Q: The target is bacterial holo-[acyl-carrier-protein] synthase: MGVLGIGFDLVTVSEFAEQMDRPGTAMLDNFTPGERRDAATRSSDPARHFAARWAAKEAVIKAWSTSHFASPPVLPEMVHHLIEVVTDAWGRPGIRLRGDVAEYLMDARIHISLTHDGDMAGAFAVIESP

The starting binder is a nanobody, numbered sequentially along its chain: QVQLVESGGGLVQPGGSLRLSCAASGFTVRDHFTTWVRQAPGKGPEWIAVIHGDSIIYRTDSTKGRFTISRDNAKNTLYLQMTSLKPEDTALYYCAKVYVFGGRFEIEYRGPGTQVTVSS

Structure prediction before any mutation:
């Protein structure tokens, strides 16, 4: 048993914030009620909060996609809301899976690390088989 | 505003049958992992079966062949058909909405449960 895939993503916080502020955007639909509540109550910088979670969702998707190298994609489209970033009492991140994503990945462990520096937020994901 | 409400429990003799229902609101049962769990007095919870979409994802060995999980998408309702009931099936039965974390099923929301008592 071992690593099924790795994924990495960087998000420019200011550009992400502009996307979130566009009239008529559906960007918040990519975040769970828990993620939106956490941004409102636990973060002094909501834009960075959402950008880091977007990077995390993207890193997980990339990690899973690379585990299917040379094969057609199997994840459904529009999956970001099914990959929920949570934090424990000490701020350590974890991933909750729902729906079709959970069915595809239910036996796997997902390890995630988040960072930010300046106007950048980033995430690294490792998907590990049992 | 997720809500799960169980019904159909009661007193039944050994060898009997019951059908439990779980009416769900605030989410679409077909699109999520859902489960029936039972908890007998003094014991830990036992996950009976997990369903997602058209697939049964997990079934416990102790009730396999006697209990069947199913779903009615039009009514947004989960069912547990129980047959050949034994006194050791006596427990509080509840349904739950489930997510996956760290390779394990975890309960997000559950109902209050319905009591099943198997006694002669």
């Amino acid at each position: 048993m071992g690593v099924l895939g790795i994924g990495f993503d960087l998000v420019t916080v200011s550009e992400f914030a502009e996307q979130m502020d566009r009239p008529g955007t559906a960007m918040l639909d990519n975040f769970t009620p828990g993620e939106r509540r956490d941004a409102a109550t636990r973060s002094s910088d909501p834009a960075r909060h959402f950008a880091a979670r977007w990077a995390a969702k993207e890193a997980v998707i990339k990690a899973w996609s690379t585990s299917h190298f040379a094969s057609p994609p199997v994840l459904p489209e529009m999956v970001h809301h099914l990959i929920e970033v949570v934090t424990d009492a000490w701020g350590r991140p974890g991933i909750r899976l729902r729906g079709d994503v959970a069915e595809y990945l239910m036996d796997a462990r997902i390890h995630i690390s988040l960072t930010h520096d300046g106007d950048m937020a980033g995430a690294f994901a490792v998907i590990e088989s049992p | 505003q997720v809500q799960l409400v169980e019904s159909g429990g009661g007193l039944v003799q050994p060898g009997g049958s019951l059908r439990l229902s779980c009416a769900a609101s605030g989410f679409t049962v077909r699109d999520h992992f859902t489960t029936w769990v039972r908890q007998a007095p003094g014991k830990g919870p036992e996950w009976i079966a997990v369903i997602h979409g058209d697939s049964i994802i997990y079934r416990t060995d102790s009730t396999k062949g006697r209990f069947t999980i199913s779903r009615d998408n039009a009514k947004n309702t989960l069912y547990l058909q129980m047959t050949s009931l034994k006194p050791e099936d006596t427990a509080l039965y509840y349904c739950a909405k489930v997510y996956v974390f760290g390779g394990r099923f975890e309960i997000e929301y559950r109902g209050p449960g319905t009591q099943v008592t198997v006694s002669s």

All structures and binding effects here are computed predictions that only experiments could confirm.

Does F101->L in the binder's CDR3 strengthen or weaken the complex?

A: It is predicted to weaken it greatly. F101 lies against target G94, I95 and R96, and with leucine the binder has no reliable placement. A smaller, branched side chain probably cannot cover this strand as the flat ring does. The starting design remains the baseline.

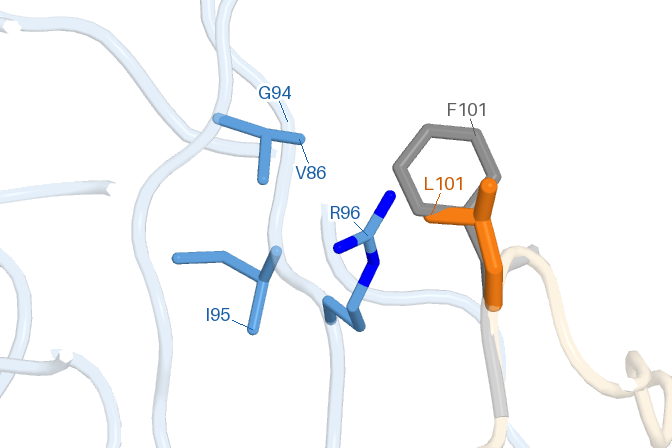
F101->L is shown with the old side chain in gray, the new one in orange, and target V86, G94, I95 and R96 in blue. These views use one predicted model apiece and draw its polar contacts as dashes; the discussion ignores those that don't recur across predictions.

Q: Does V100->A, also in CDR3, leave affinity intact?

A: No, predicted affinity drops sharply. Binder V100 makes a backbone hydrogen bond with target L97 and rests against A102 and M106. The alanine variant has no convincing bound structure. Alanine offers the same backbone, so lost hydrophobic packing is the likelier cause.

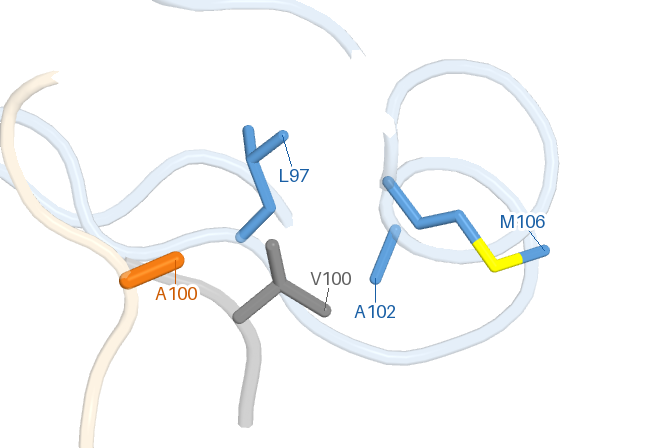
V100->A is shown with target L97, A102 and M106.

Q: Is the interaction likely to be reinforced by S55->R in CDR2?

A: Yes, the prediction is that it is reinforced. Serine only grazes target E103, whereas the longer, positively charged arginine lies along that glutamate and forms a salt bridge with it. This variant becomes the baseline.

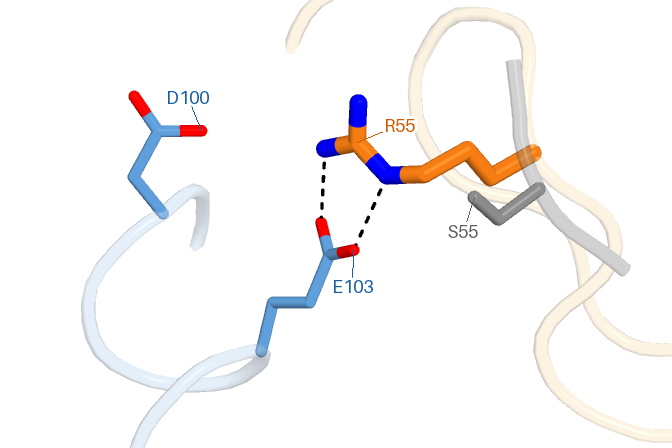
S55->R is shown with target D100 and E103.

Q: Evaluate Y99->D in CDR3: better binder, worse binder, or equivalent?

A: A far worse binder, as modelled. Y99 hydrogen-bonds to target R96 and lies against R96 and R98. An acid might seem suited to those arginines, but the binder docks differently, with D99 forming a salt bridge to target R48 and a hydrogen bond to H49. This suggests that charge cannot replace the tyrosine's packing.

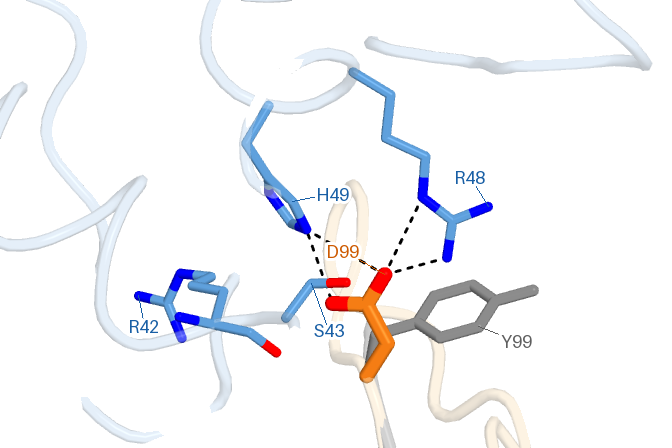
Y99->D is shown near target R42, S43, R48 and H49, with the old binder laid onto the new pose.

Q: Does F101->W strengthen or weaken the complex?

A: It weakens the modelled complex severely. The fit against target G94, I95 and R96 gives way to an uncertain placement. Being aromatic is evidently not enough, and the double ring may be too bulky here.

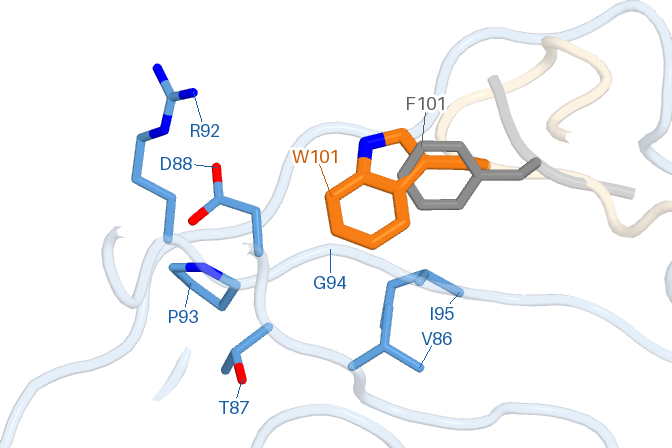
F101->W is shown with target residues including V86, R92, G94 and I95.

Q: Does R55->G leave the binder's affinity intact?

A: No, computed affinity falls steeply. Glycine has no side chain to pair with target E103, and no dependable pose emerges. Extra flexibility in CDR2 may add to the cost.

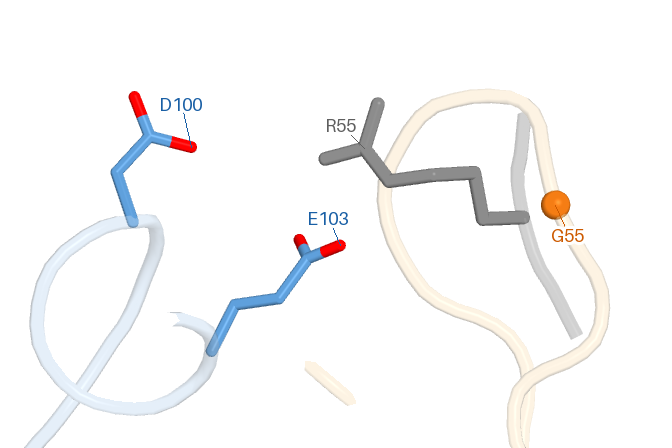
R55->G is laid onto the baseline pose beside target D100 and E103.

Q: Is H52->T, also in CDR2, likely to reinforce the interaction?

A: No, it is expected to undermine it badly. H52 sits against target G99 and D100 and hydrogen-bonds to E103, while threonine merely rests on E103. Binder I57 also loses contact with target E103 and M106, and binder E108 comes near the like-charged target E84. A new backbone hydrogen bond between binder D31 and target G99 apparently cannot compensate.

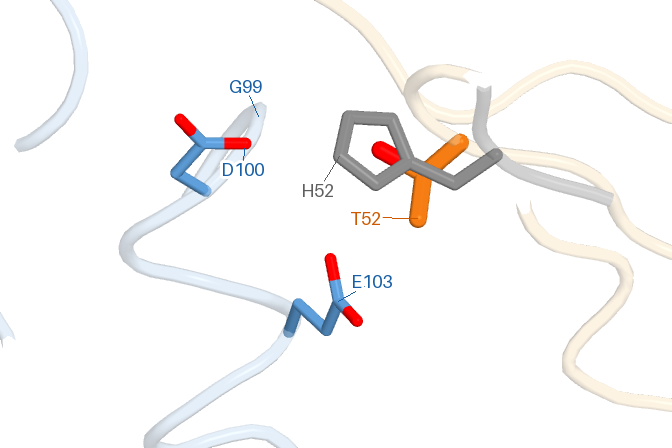
H52->T is shown with target G99, D100 and E103.

Q: Evaluate R55->I: better binder, worse binder, or equivalent?

A: A much worse binder, by prediction. Isoleucine cannot form the salt bridge to target E103, and the binder's position becomes uncertain. The original serine lacks that bridge too, so a branched, nonpolar group beside the acid may carry its own penalty.

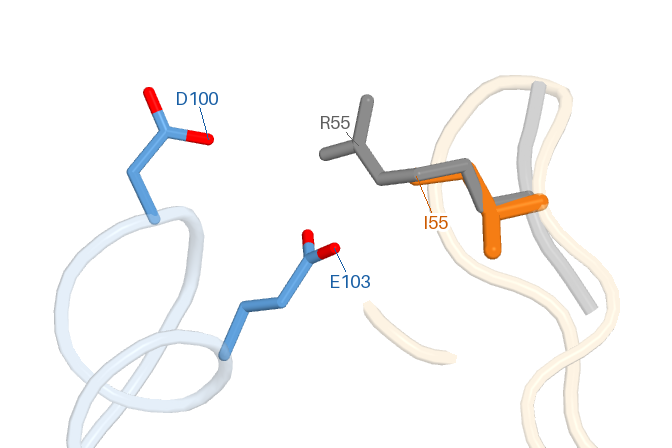
R55->I is laid onto the baseline pose beside target D100 and E103.

Q: Does F101->E strengthen or weaken the complex?

A: It is computed to weaken it greatly. The ring's contacts with target G94, I95 and R96 are gone, and no clear binding mode replaces them. Even with R96 nearby, a charged group is probably costly to bury against this strand.

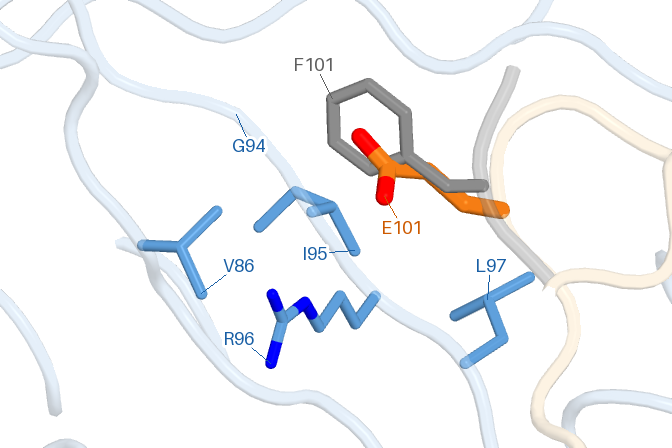
F101->E is laid onto the baseline pose beside target V86, G94, I95, R96 and L97.

Q: Does F101->Q leave affinity intact?

A: No, predicted affinity drops heavily. Glutamine is neutral, yet it too leaves the binder without a trustworthy pose. That points to the loss of the ring over target G94, I95 and R96 as a problem regardless of charge.

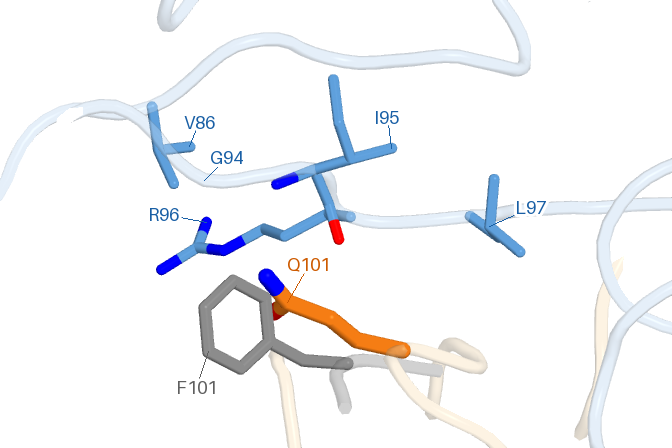
F101->Q is laid onto the baseline pose beside target V86, G94, I95, R96 and L97.

Q: Is the interaction likely to be reinforced by G103->R in CDR3?

A: No, the modelled interaction is severely undermined. Binder G103 only brushes target M106 and A108, but with arginine the complex cannot be placed reliably. The loop may need glycine's small size or backbone freedom to approach the target.

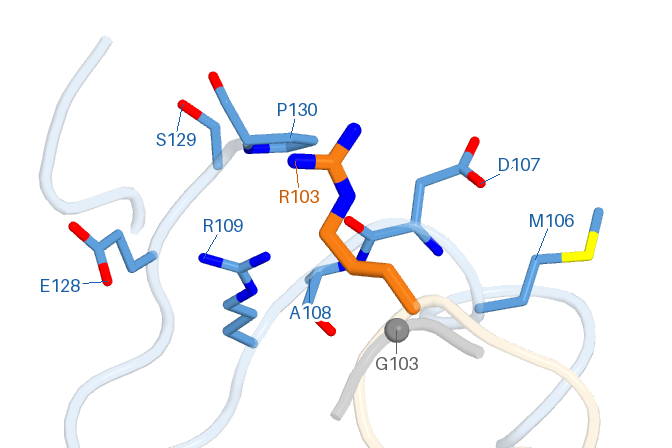
G103->R is laid onto the baseline pose near target residues including M106, D107, A108 and R109.

Q: Evaluate the neighboring substitution G102->Q: better, worse, or equivalent?

A: A better binder, as predicted. Glycine makes only glancing contact with target A108 and R109, whereas glutamine hydrogen-bonds to the backbone of target I110. That bond plausibly anchors CDR3 to another strand. This variant, carrying R55 and Q102, becomes the baseline.

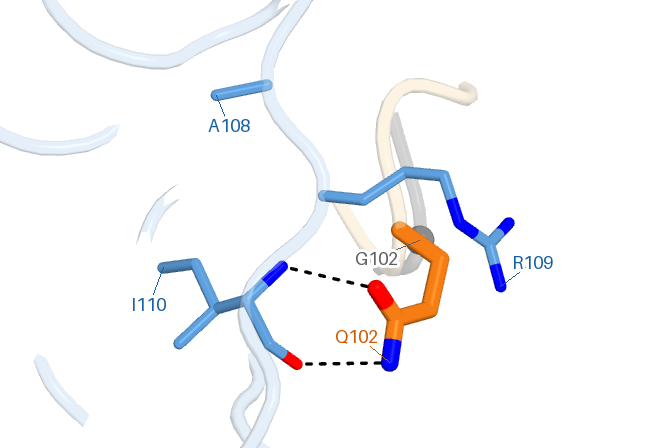
G102->Q is shown with target A108, R109 and I110.

Q: Does F101->D strengthen or weaken this complex?

A: It is predicted to weaken it drastically. With aspartate, the binder finds no well-defined position. A short, charged side chain seems a poor substitute for the broad nonpolar face that covers target G94, I95 and R96.

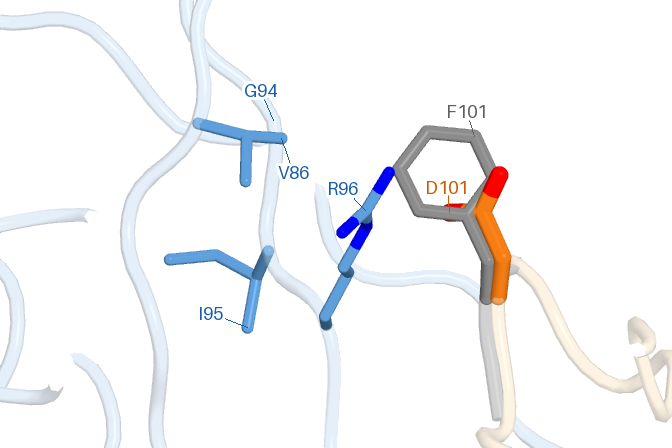
F101->D is laid onto the baseline pose beside target V86, G94, I95 and R96.

Q: Does V100->F leave affinity intact?

A: No, computed affinity falls sharply. Phenylalanine keeps the backbone hydrogen bond with target L97 and the contact with M106, and leans on L97 in place of A102. However, two hydrogen bonds to the target backbone disappear, from binder Q102 to I110 and from binder G103 to A108. The larger ring probably pushes that stretch of CDR3 away.

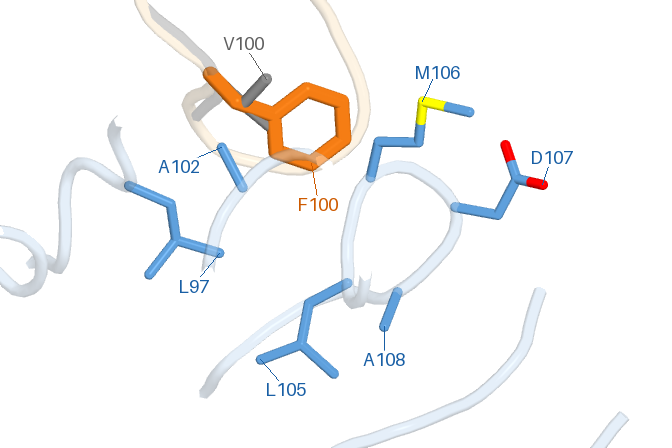
V100->F is shown with target residues including L97, A102, M106 and A108.

Q: Is F101->Y likely to reinforce the interaction?

A: No, it is expected to stay about as it is. Tyrosine still covers target G94 and I95, though it no longer lies against R96, and binder E108 comes near the like-charged target E84. Keeping a single six-membered ring seems to preserve what matters most. The baseline retains F101.

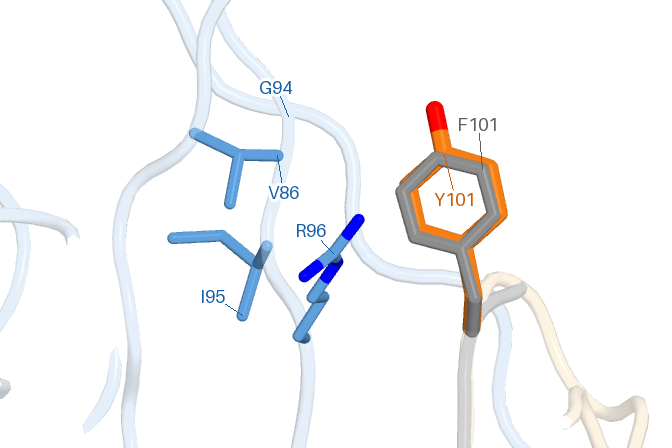
F101->Y is shown with target V86, G94, I95 and R96.

Q: Evaluate F33->Y in CDR1: better binder, worse binder, or equivalent?

A: A worse binder, as modelled. F33 rests against target G99, A102 and E103. Tyrosine hydrogen-bonds to the target backbone at G99 and E103 and lies against G99, A102 and M106. Meanwhile, binder H52 loses contact with target D100, and binder I57 with target E103 and M106. Accommodating the hydroxyl may cost more in CDR2 packing than the new bonds return.

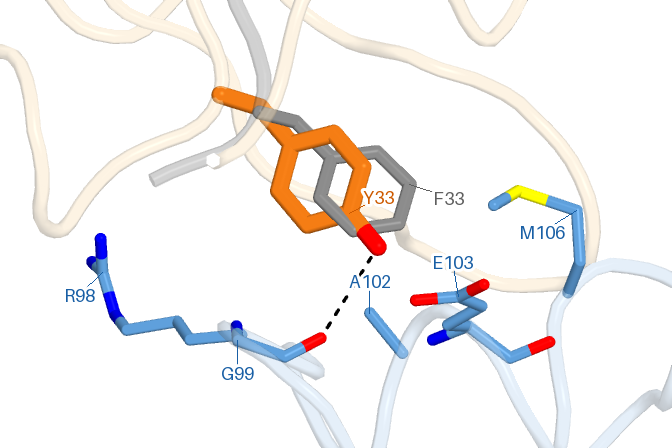
F33->Y is shown with target R98, G99, A102, E103 and M106.

Q: Does D31->Y, also in CDR1, strengthen or weaken the complex?

A: It does neither, according to the prediction. Both side chains only skim target G99, so the ring apparently has little to engage. The baseline keeps D31.

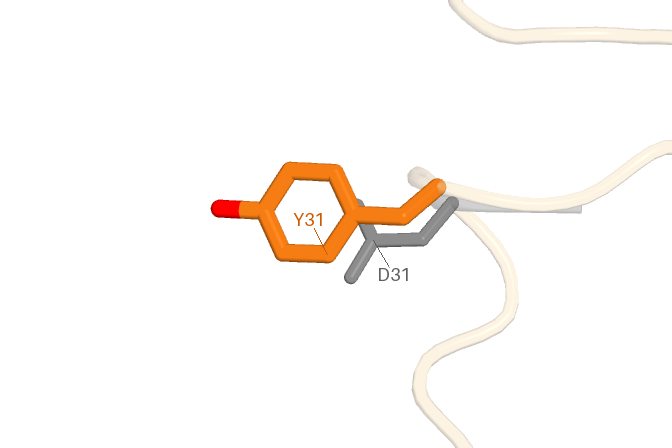
D31->Y is shown with no target residue close enough to be drawn.

Q: Does H32->Y, next along CDR1, leave affinity intact?

A: Predicted affinity actually increases. Histidine has no consistent contact with the target, whereas tyrosine lies against target R98, and binder F33 gains contact with target M106. An aromatic face suits arginine's long chain and flat charged end, which may explain the gain. Y32 joins the baseline.

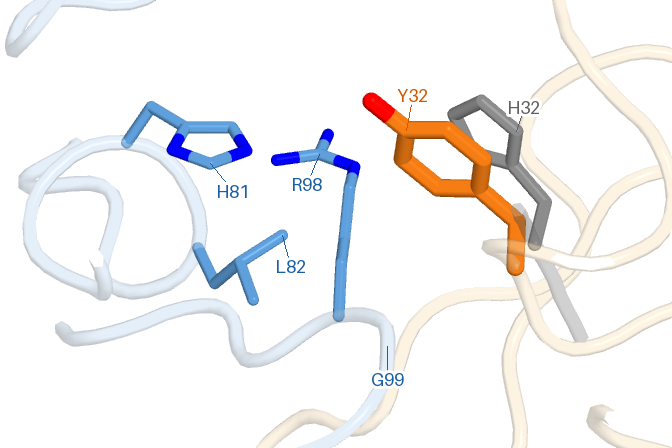
H32->Y is shown with target H81, L82, R98 and G99.

Q: Which design is best overall?

A: The variant combining H32->Y, S55->R and G102->Q. It is predicted to bind far better than the starting design, with a confidently modelled interface.

Its sequence is: QVQLVESGGGLVQPGGSLRLSCAASGFTVRDYFTTWVRQAPGKGPEWIAVIHGDRIIYRTDSTKGRFTISRDNAKNTLYLQMTSLKPEDTALYYCAKVYVFQGRFEIEYRGPGTQVTVSS

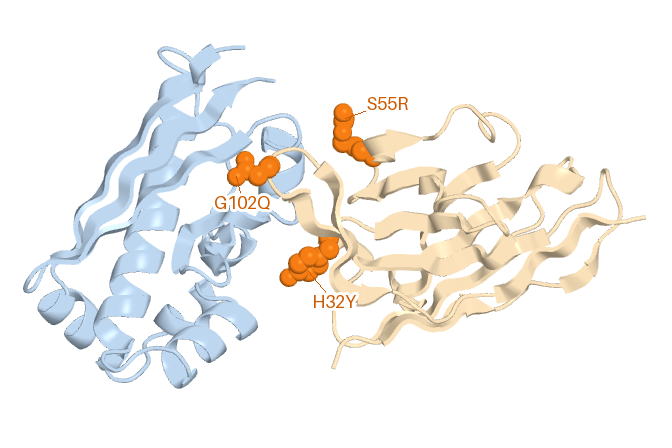
The whole final complex is shown with the target in pale blue, the binder in pale orange, and the side chains that differ from the start as orange spheres.

Q: What does this target want from a binder?

A: The predictions favor a closely fitted CDR3 along the target strand from G94 to L97. That means tyrosine at binder position 99 against target R96 and R98, a medium-sized hydrophobic valine at 100, and phenylalanine or tyrosine at 101. Binder Q102 and G103 add hydrogen bonds to the target backbone at I110 and A108.

Around target E103, they favor a hydrogen-bonding histidine at binder position 52 and a positively charged arginine at 55, with nonpolar binder F33 and I57 covering target E103 and M106. Tyrosine at binder position 32 adds packing against target R98.

They disfavor shrinking or enlarging binder V100, replacing the ring at 101 with an aliphatic, acidic, amide or double-ring side chain, putting aspartate at 99 or arginine at 103, and giving up either polar contact with target E103. Even added hydrogen bonds, as with tyrosine at binder position 33, can accompany weaker predicted binding when neighboring contacts are lost.